Biochemist: Which surface does the binder cover on this STAS domain-containing protein from Streptomyces?

Target: MTTSPDAEPHAASPSPGPRRTVRLALTGDLDHDTCGDLLRQVRLALREHEGAEELRLDCGELGAVDSMGLSTLLQIHREACRDGIGFRLDDIGPVLKRLLDLTGTYEHLHASQGPTTAADGQHP

Starting binder: GEELKRLFREFFEMIFKTMKKLAIEKGFSPDEEEYIKKILKAMLEEFEEIIEEKIRRDDDGEKIIKLFYRFFDNFSDLLKEIIEIFKERRRRR

Structure prediction before any mutation:
């Protein structure tokens, strides 16, 4: 149990600190040339921020995405969900959205494990 | 060239074989098979465009062959995952 008073004094004491949001901005293309780097970056970021509650990938400056890029996003989502970490894609552009719609993966990737997306409201 | 066309043909044949194998193993309905074929076709067209661009940029042939095999492995895994997502969506939670 412990504790730790020697822990971060900035943190409130009543409970172990709540998990935090890890944010990564995706810039440039996410494709066969770059997907391995993204996967490695995400894994490192989650390792550096143990206790993360949510992972957000900002897609506002994301370029083209090929099927290997999509596969990487699905893998990241799967790894986050297995660890109980919510997953979000922020600022999705029309090119990525079209790929996600074509493959039927948009709702799957947007259905994060957090309460926010549970009310996505699309429960049939 | 000619070697790349042969590689594409072999790749398409293997991917279609994999899809048919999965359809039998998973008991897919005709709607599920058609959906998967659409996704597969779109991914294969994308792959052809990527390889054609790499050739146009005068990339190393060894690099292109390695990329070909990476796409093959990726397609197998991605196809399985899309099928899983598709079935989960239909089950409702």
């Amino acid at each position: 149990m412990t504790t730790s008073p020697d822990a971060e004094p900035h943190a409130a004491s009543p409970s172990p600190g709540p998990r935090r949001t890890v944010r990564l901005a995706l810039t440039g293309d996410l494709d066969h040339d770059t997907c391995g780097d993204l996967l490695r970056q995400v894994r490192l970021a989650l390792r550096e921020h143990e206790g993360a509650e949510e992972l957000r990938l900002d897609c506002g400056e994301l370029g083209a995405v090929d099927s290997m890029g999509l596969s990487t996003l699905l893998q990241i989502h799967r790894e986050a969900c297995r660890d109980g970490i919510g997953f979000r894609l922020d600022d999705i552009g029309p090119v990525l959205k079209r790929l996600l719609d074509l493959t039927g993966t948009y709702e799957h990737l947007h259905a994060s494990q957090g309460p926010t997306t549970a009310a996505d409201g699309q429960h049939p | 060239g000619e070697e790349l066309k042969r590689l594409f043909r072999e790749f398409f044949e293997m991917i279609f074989k994999t899809m048919k194998k999965l359809a039998i193993e998973k008991g897919f309905s005709p709607d599920e098979e058609e959906y998967i074929k659409k996704i597969l076709k779109a991914m294969l067209e994308e792959f052809e465009e990527i390889i054609e661009e790499k050739i146009r940029r005068d990339d190393d042939g060894e690099k292109i062959i390695k990329l070909f095999y990476r796409f093959f492995d990726n397609f197998s895994d991605l196809l399985k995952e899309i099928i899983e997502i598709f079935k989960e969506r239909r089950r409702r939670r």

Structural biologist: A patch of helices and adjoining loops. The 93-residue minibinder lays its second and third helices across it, from target H32 and D66, past S67 and M68, to L102, T103 and H108. Every structure and change in binding here is computed, not measured.

Biochemist: Mutations are all in the binder. What about E46→F? This helix 2 glutamate touches target D66 and hydrogen-bonds to target S67.

Structural biologist: Predicted affinity decreases sharply, and no reliable complex emerges. Phenylalanine probably puts too much greasy bulk against a polar spot.

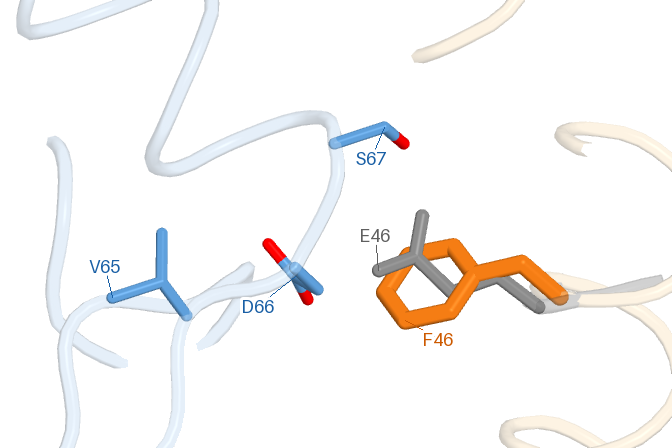
E46→F overlaid on the earlier pose near target V65, D66 and S67, with the old side chain gray, the new one orange and target residues blue. These views use one predicted model apiece and draw its polar contacts as dashes; a bond that most other predictions lack is treated as absent in the text.

Biochemist: And R70→V + N74→H + E81→M + R92→Q, in helix 3? R70 hydrogen-bonds to target H32's backbone and N74 to target S71. E81 forms a salt bridge with target R78, while R92 has no lasting partner.

Structural biologist: This variant scores far below the start, with no dependable pose. Disturbing several polar links together may be too much, but no mutation can be singled out.

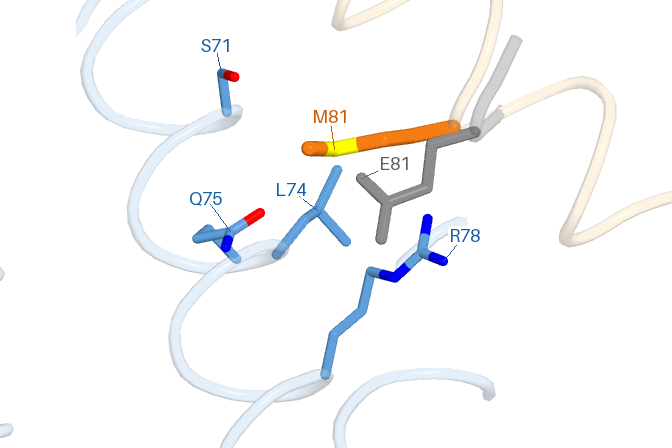
E81→M beside target S71, L74, Q75 and R78.

Biochemist: What of I50→N + N74→M + F75→Y? I50 rests on target H32 and D66, N74 meets target M68 and S71, and F75 grazes target S67.

Structural biologist: It is a much poorer predicted binder, and its placement is uncertain. Losing I50's nonpolar surface or N74's hydrogen bond could each contribute.

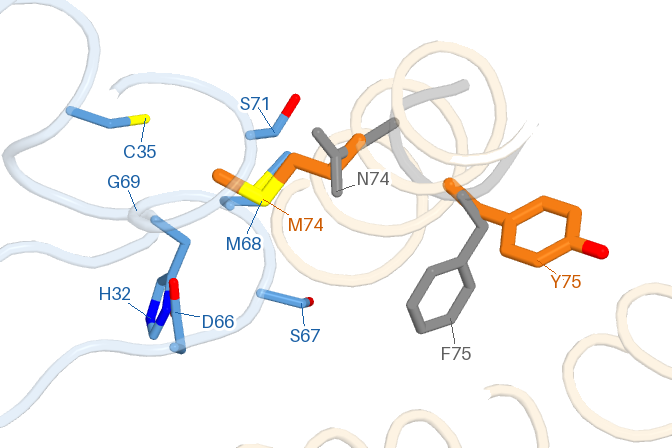
N74→M + F75→Y overlaid on the earlier pose near target S67, M68 and S71.

Biochemist: How about I39→D + K54→N + L67→S + I85→Y? I39 touches target T103, and I85 target H108. K54 and L67 meet target H32, with K54 also pairing with target D33.

Structural biologist: It is predicted to bind far more weakly and cannot be positioned reliably. Both ends of the interface change, and plausibly both lose packing.

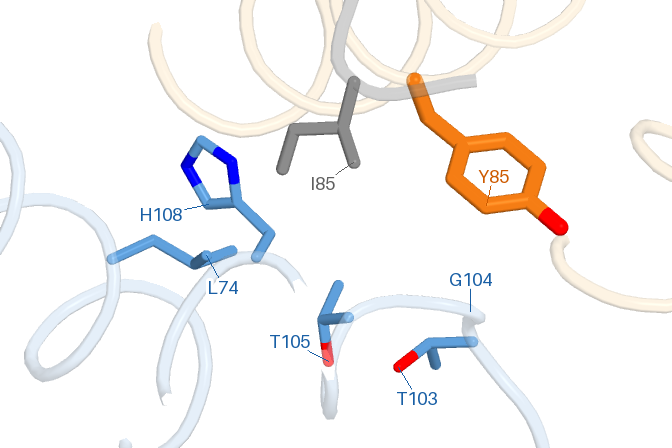
I85→Y overlaid on the earlier pose near target L74, T105 and H108.

Biochemist: And E46→P + R70→M + L78→M? E46 meets target D66 and S67, R70 target H32 and M68, and L78 target S71.

Structural biologist: Again predicted affinity decreases steeply, without a trustworthy pose. Proline is a suspect, since it tends to break helices, but it is not tested alone.

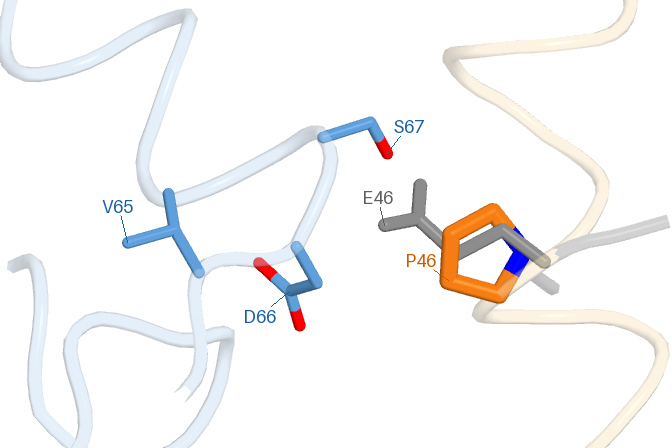
E46→P overlaid on the earlier pose near target V65, D66 and S67.

Biochemist: What about I82→L? That helix 3 isoleucine lies against target T103.

Structural biologist: The variant is expected to be a much stronger binder and becomes the best design so far. Leucine keeps that contact, while binder Y35 and K38 now lean on target T103 and L102, respectively. Branching farther from the backbone, leucine suits a helix and may let this end settle closer.

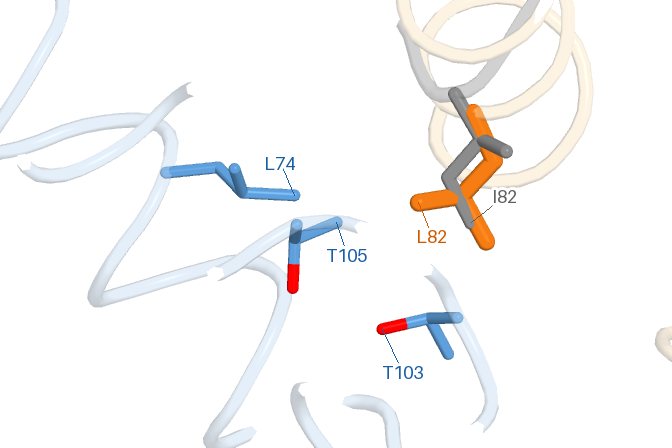
I82→L beside target L74, T103 and T105.

Biochemist: On that design, what does F71→Y do? The ring, in helix 3, touches target M68.

Structural biologist: Predicted affinity increases, so tyrosine stays. It keeps M68 and hydrogen-bonds to target H32 and D66, although binder K54 loses its salt bridge to target D33. The hydroxyl apparently suits the polar loops beside the methionine.

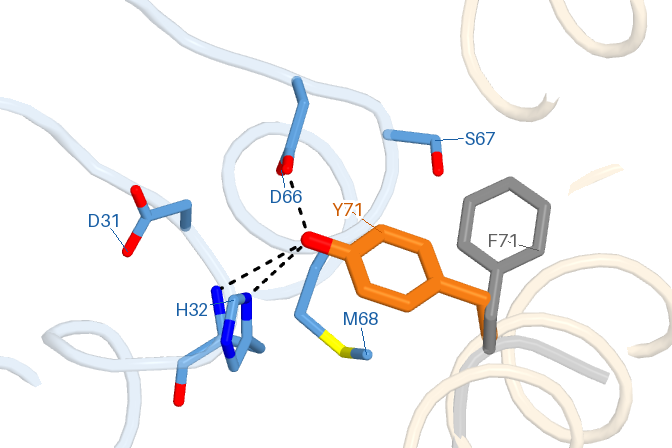
F71→Y among target H32, D66 and M68.

Biochemist: And E13→A, in helix 1, with no persistent target contact?

Structural biologist: It scores below the best design so far and is dropped. Alanine has no regular partner either, so contacts do not explain this.

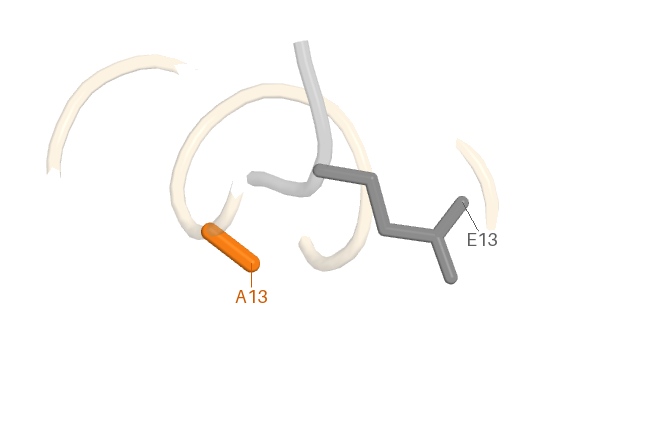
E13→A, with no target residue near enough to draw.

Biochemist: What of I39→M + E46→L + Y71→F + L82→V? I39 and L82 touch target T103, E46 bonds to target S67 near the like-charged target D66, and Y71 bonds to target H32 and D66.

Structural biologist: It is a far poorer predicted binder, with no convincing pose. It removes the two earlier gains and the polar group at 46, so the loss may well be shared.

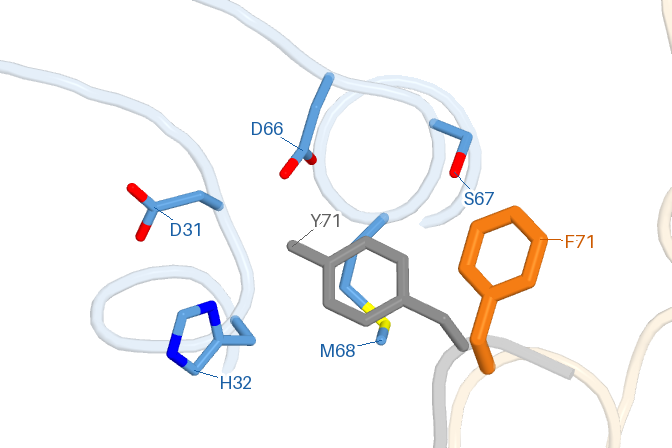
Y71→F overlaid on the earlier pose near target H32, D66 and M68.

Biochemist: How about E2→H + R6→K + F75→I? None of these consistently touches the target at this stage.

Structural biologist: The variant is predicted to bind much more weakly. The new residues make no steady contacts either. Binder R70 gains target M68, but binder Y35 and K38 lose their hold on target T103 and L102. The effect seems indirect, and its source is unclear.

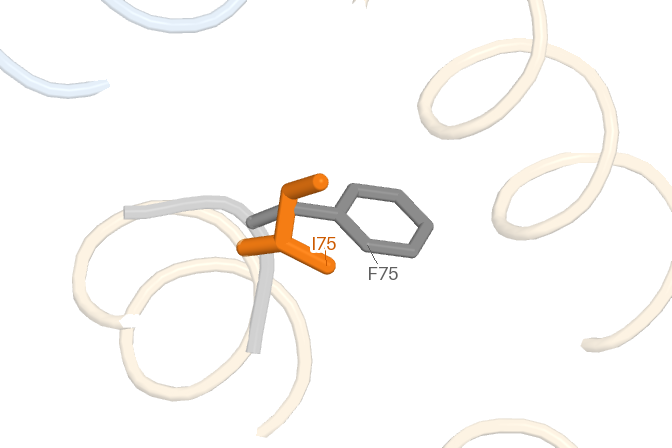
F75→I, with no target residue within drawing range.

Biochemist: And M43→L + E46→Q + S76→I + F86→H? M43 brushes target S67, and E46 bonds to it beside target D66. S76 and F86 have no regular target partner.

Structural biologist: This is a better predicted binder, and all four carry forward. L43 settles against target S67, while Q46 trades its S67 bonds for one to target V65's backbone. Binder I50 and R70 gain target D66 and M68, respectively, though Y71 loses its bond to target H32's backbone. Glutamine plausibly relieves repulsion from D66 while staying polar, but its share is not isolated.

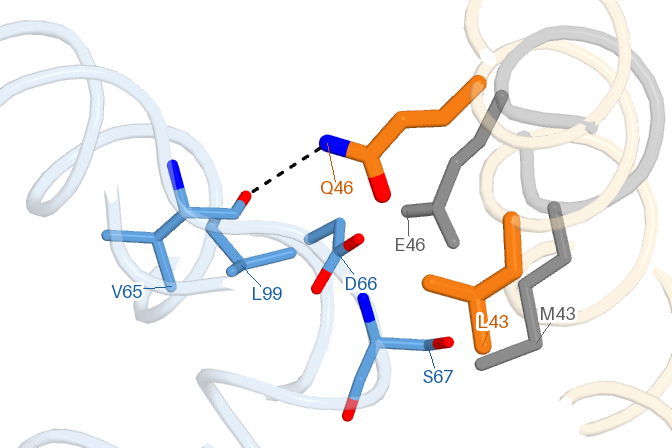
E46→Q + M43→L near target V65, D66, S67 and L99.

Biochemist: What about I39→V + R70→M + I85→R? I39 touches target L102 and T103, R70 target M68, and I85 target T105 and H108.

Structural biologist: It is expected to be a weaker binder and is set aside. V39 keeps only T103, and M70 adds target H32. R85 hydrogen-bonds to H108 but loses T105 and approaches target R78, where charge repulsion may outweigh the new bond.

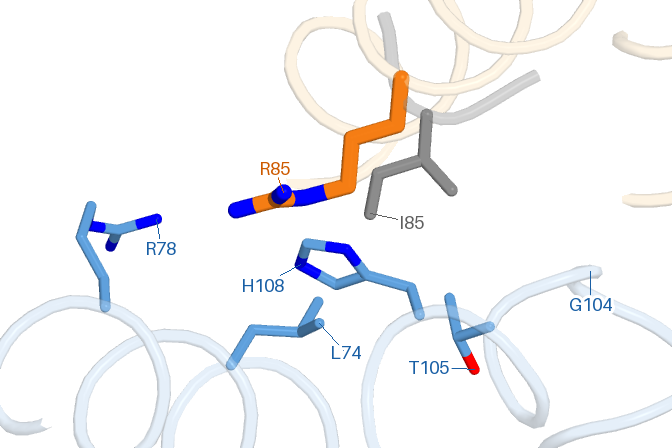
I85→R near target R78, T105 and H108.

Biochemist: And E10→R + A42→H + F75→I? E10 has no lasting contact, A42 touches target L102, and F75 now rests on target S67.

Structural biologist: It is predicted to bind more tightly and becomes the best design so far. H42 stays on L102, I75 only skims S67, and R10 has no steady partner. Binder Y71 regains its bond to target H32's backbone, and binder L82 reaches target L70, suggesting a snugger fit. F75→I also appeared in a large predicted loss, so either its effect depends on context or its companions decide the outcome.

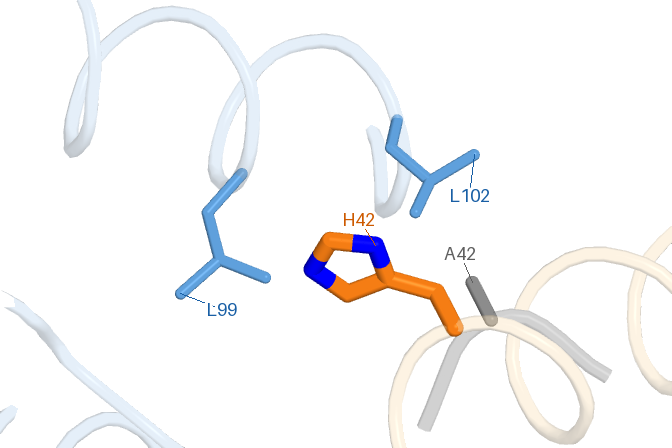
A42→H beside target L99 and L102.

Biochemist: What does I39→V do alone? The isoleucine currently touches target T103.

Structural biologist: Predicted affinity is essentially unchanged, so isoleucine stays. Valine contacts target L102 and T103, suggesting that either branched nonpolar residue serves.

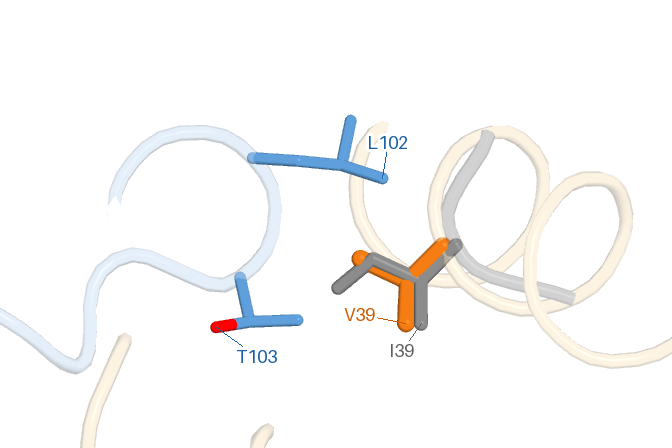
I39→V beside target L102 and T103.

Biochemist: And I39→V + E49→R + Y69→E? I39 meets target T103, while the other two have no stable target contact.

Structural biologist: It scores about level with the best design so far and is not adopted. V39 keeps T103, and the new charges find no steady partners, which probably explains their small net effect.

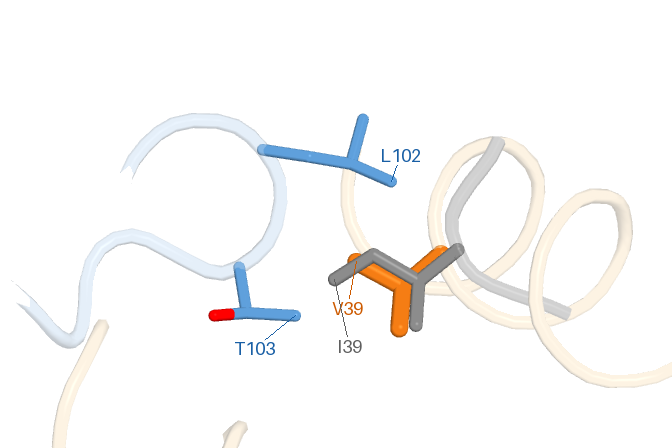
I39→V in this combination, near target L102 and T103.

Biochemist: What of L82→H? The leucine lies against target L70 and T103.

Structural biologist: Predicted affinity decreases greatly, and no credible pose remains. A polar, rigid ring likely fits badly where leucine fills a largely nonpolar space.

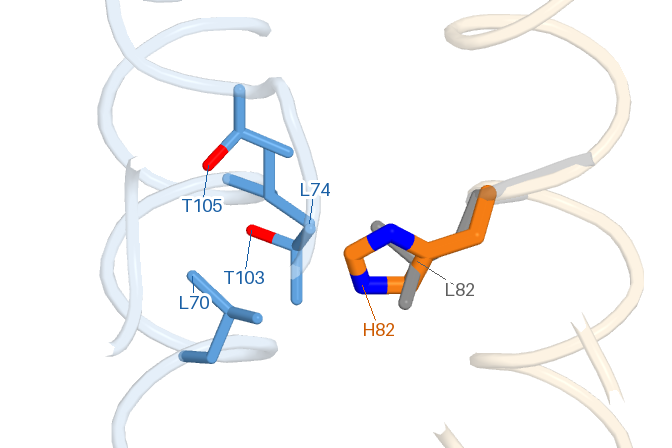
L82→H overlaid on the earlier pose near target L70, L74, T103 and T105.

Biochemist: And I85→Q, where isoleucine touches target T105 and H108?

Structural biologist: It is expected to be a far weaker binder, with no well-defined placement. Glutamine probably cannot replace isoleucine's compact nonpolar surface.

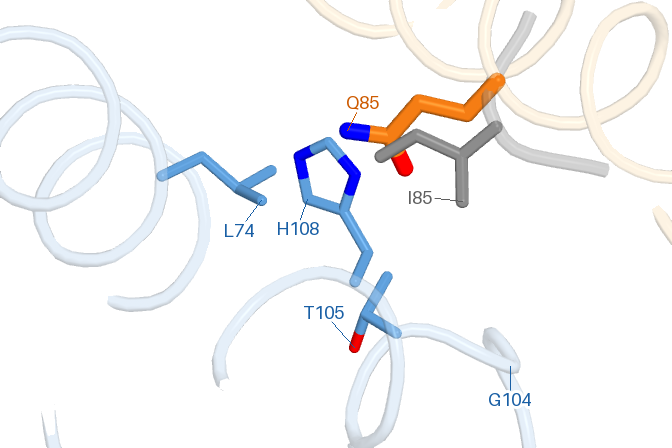
I85→Q overlaid on the earlier pose near target L74, T105 and H108.

Biochemist: Which design comes out best overall?

Structural biologist: The one carrying E10→R + A42→H + M43→L + E46→Q + F71→Y + F75→I + S76→I + I82→L + F86→H. It is predicted to bind far more tightly than the start, with a confidently modelled interface.

Final binder: GEELKRLFRRFFEMIFKTMKKLAIEKGFSPDEEEYIKKILKHLLEQFEEIIEEKIRRDDDGEKIIKLFYRYFDNIIDLLKELIEIHKERRRRR

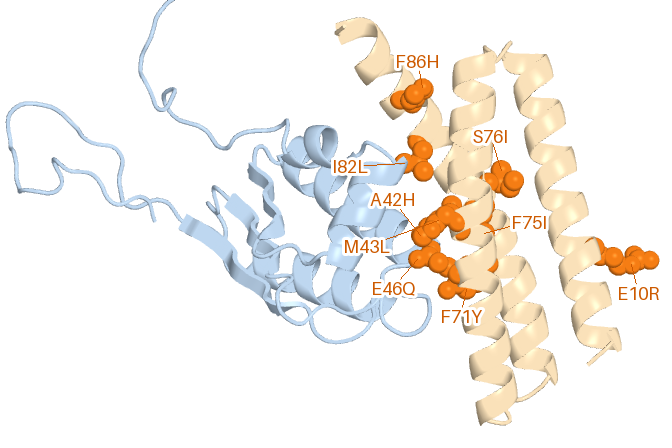
The final complex, with the target pale blue, the binder pale orange and side chains that differ from the start as orange spheres.

Biochemist: So what does this target want from a binder?

Structural biologist: At one end, the predictions favor nonpolar packing: leucine at binder 82 against target L70 and T103, isoleucine at 85 against target T105 and H108, and isoleucine or valine at 39, near binder Y35 on target T103. At the other, they favor hydrogen bonding: tyrosine at binder 71 for target H32 and D66 and, less certainly, neutral glutamine at 46 beside target V65 and D66.

The best model also keeps binder N74 bonded to target S67 and S71, and salt bridges from binder K54 and E81 to target D33 and R78, though none is tested alone. The predictions argue against histidine at binder 82, glutamine at 85 and phenylalanine at 46, and more tentatively against placing like charges beside target D66 or R78.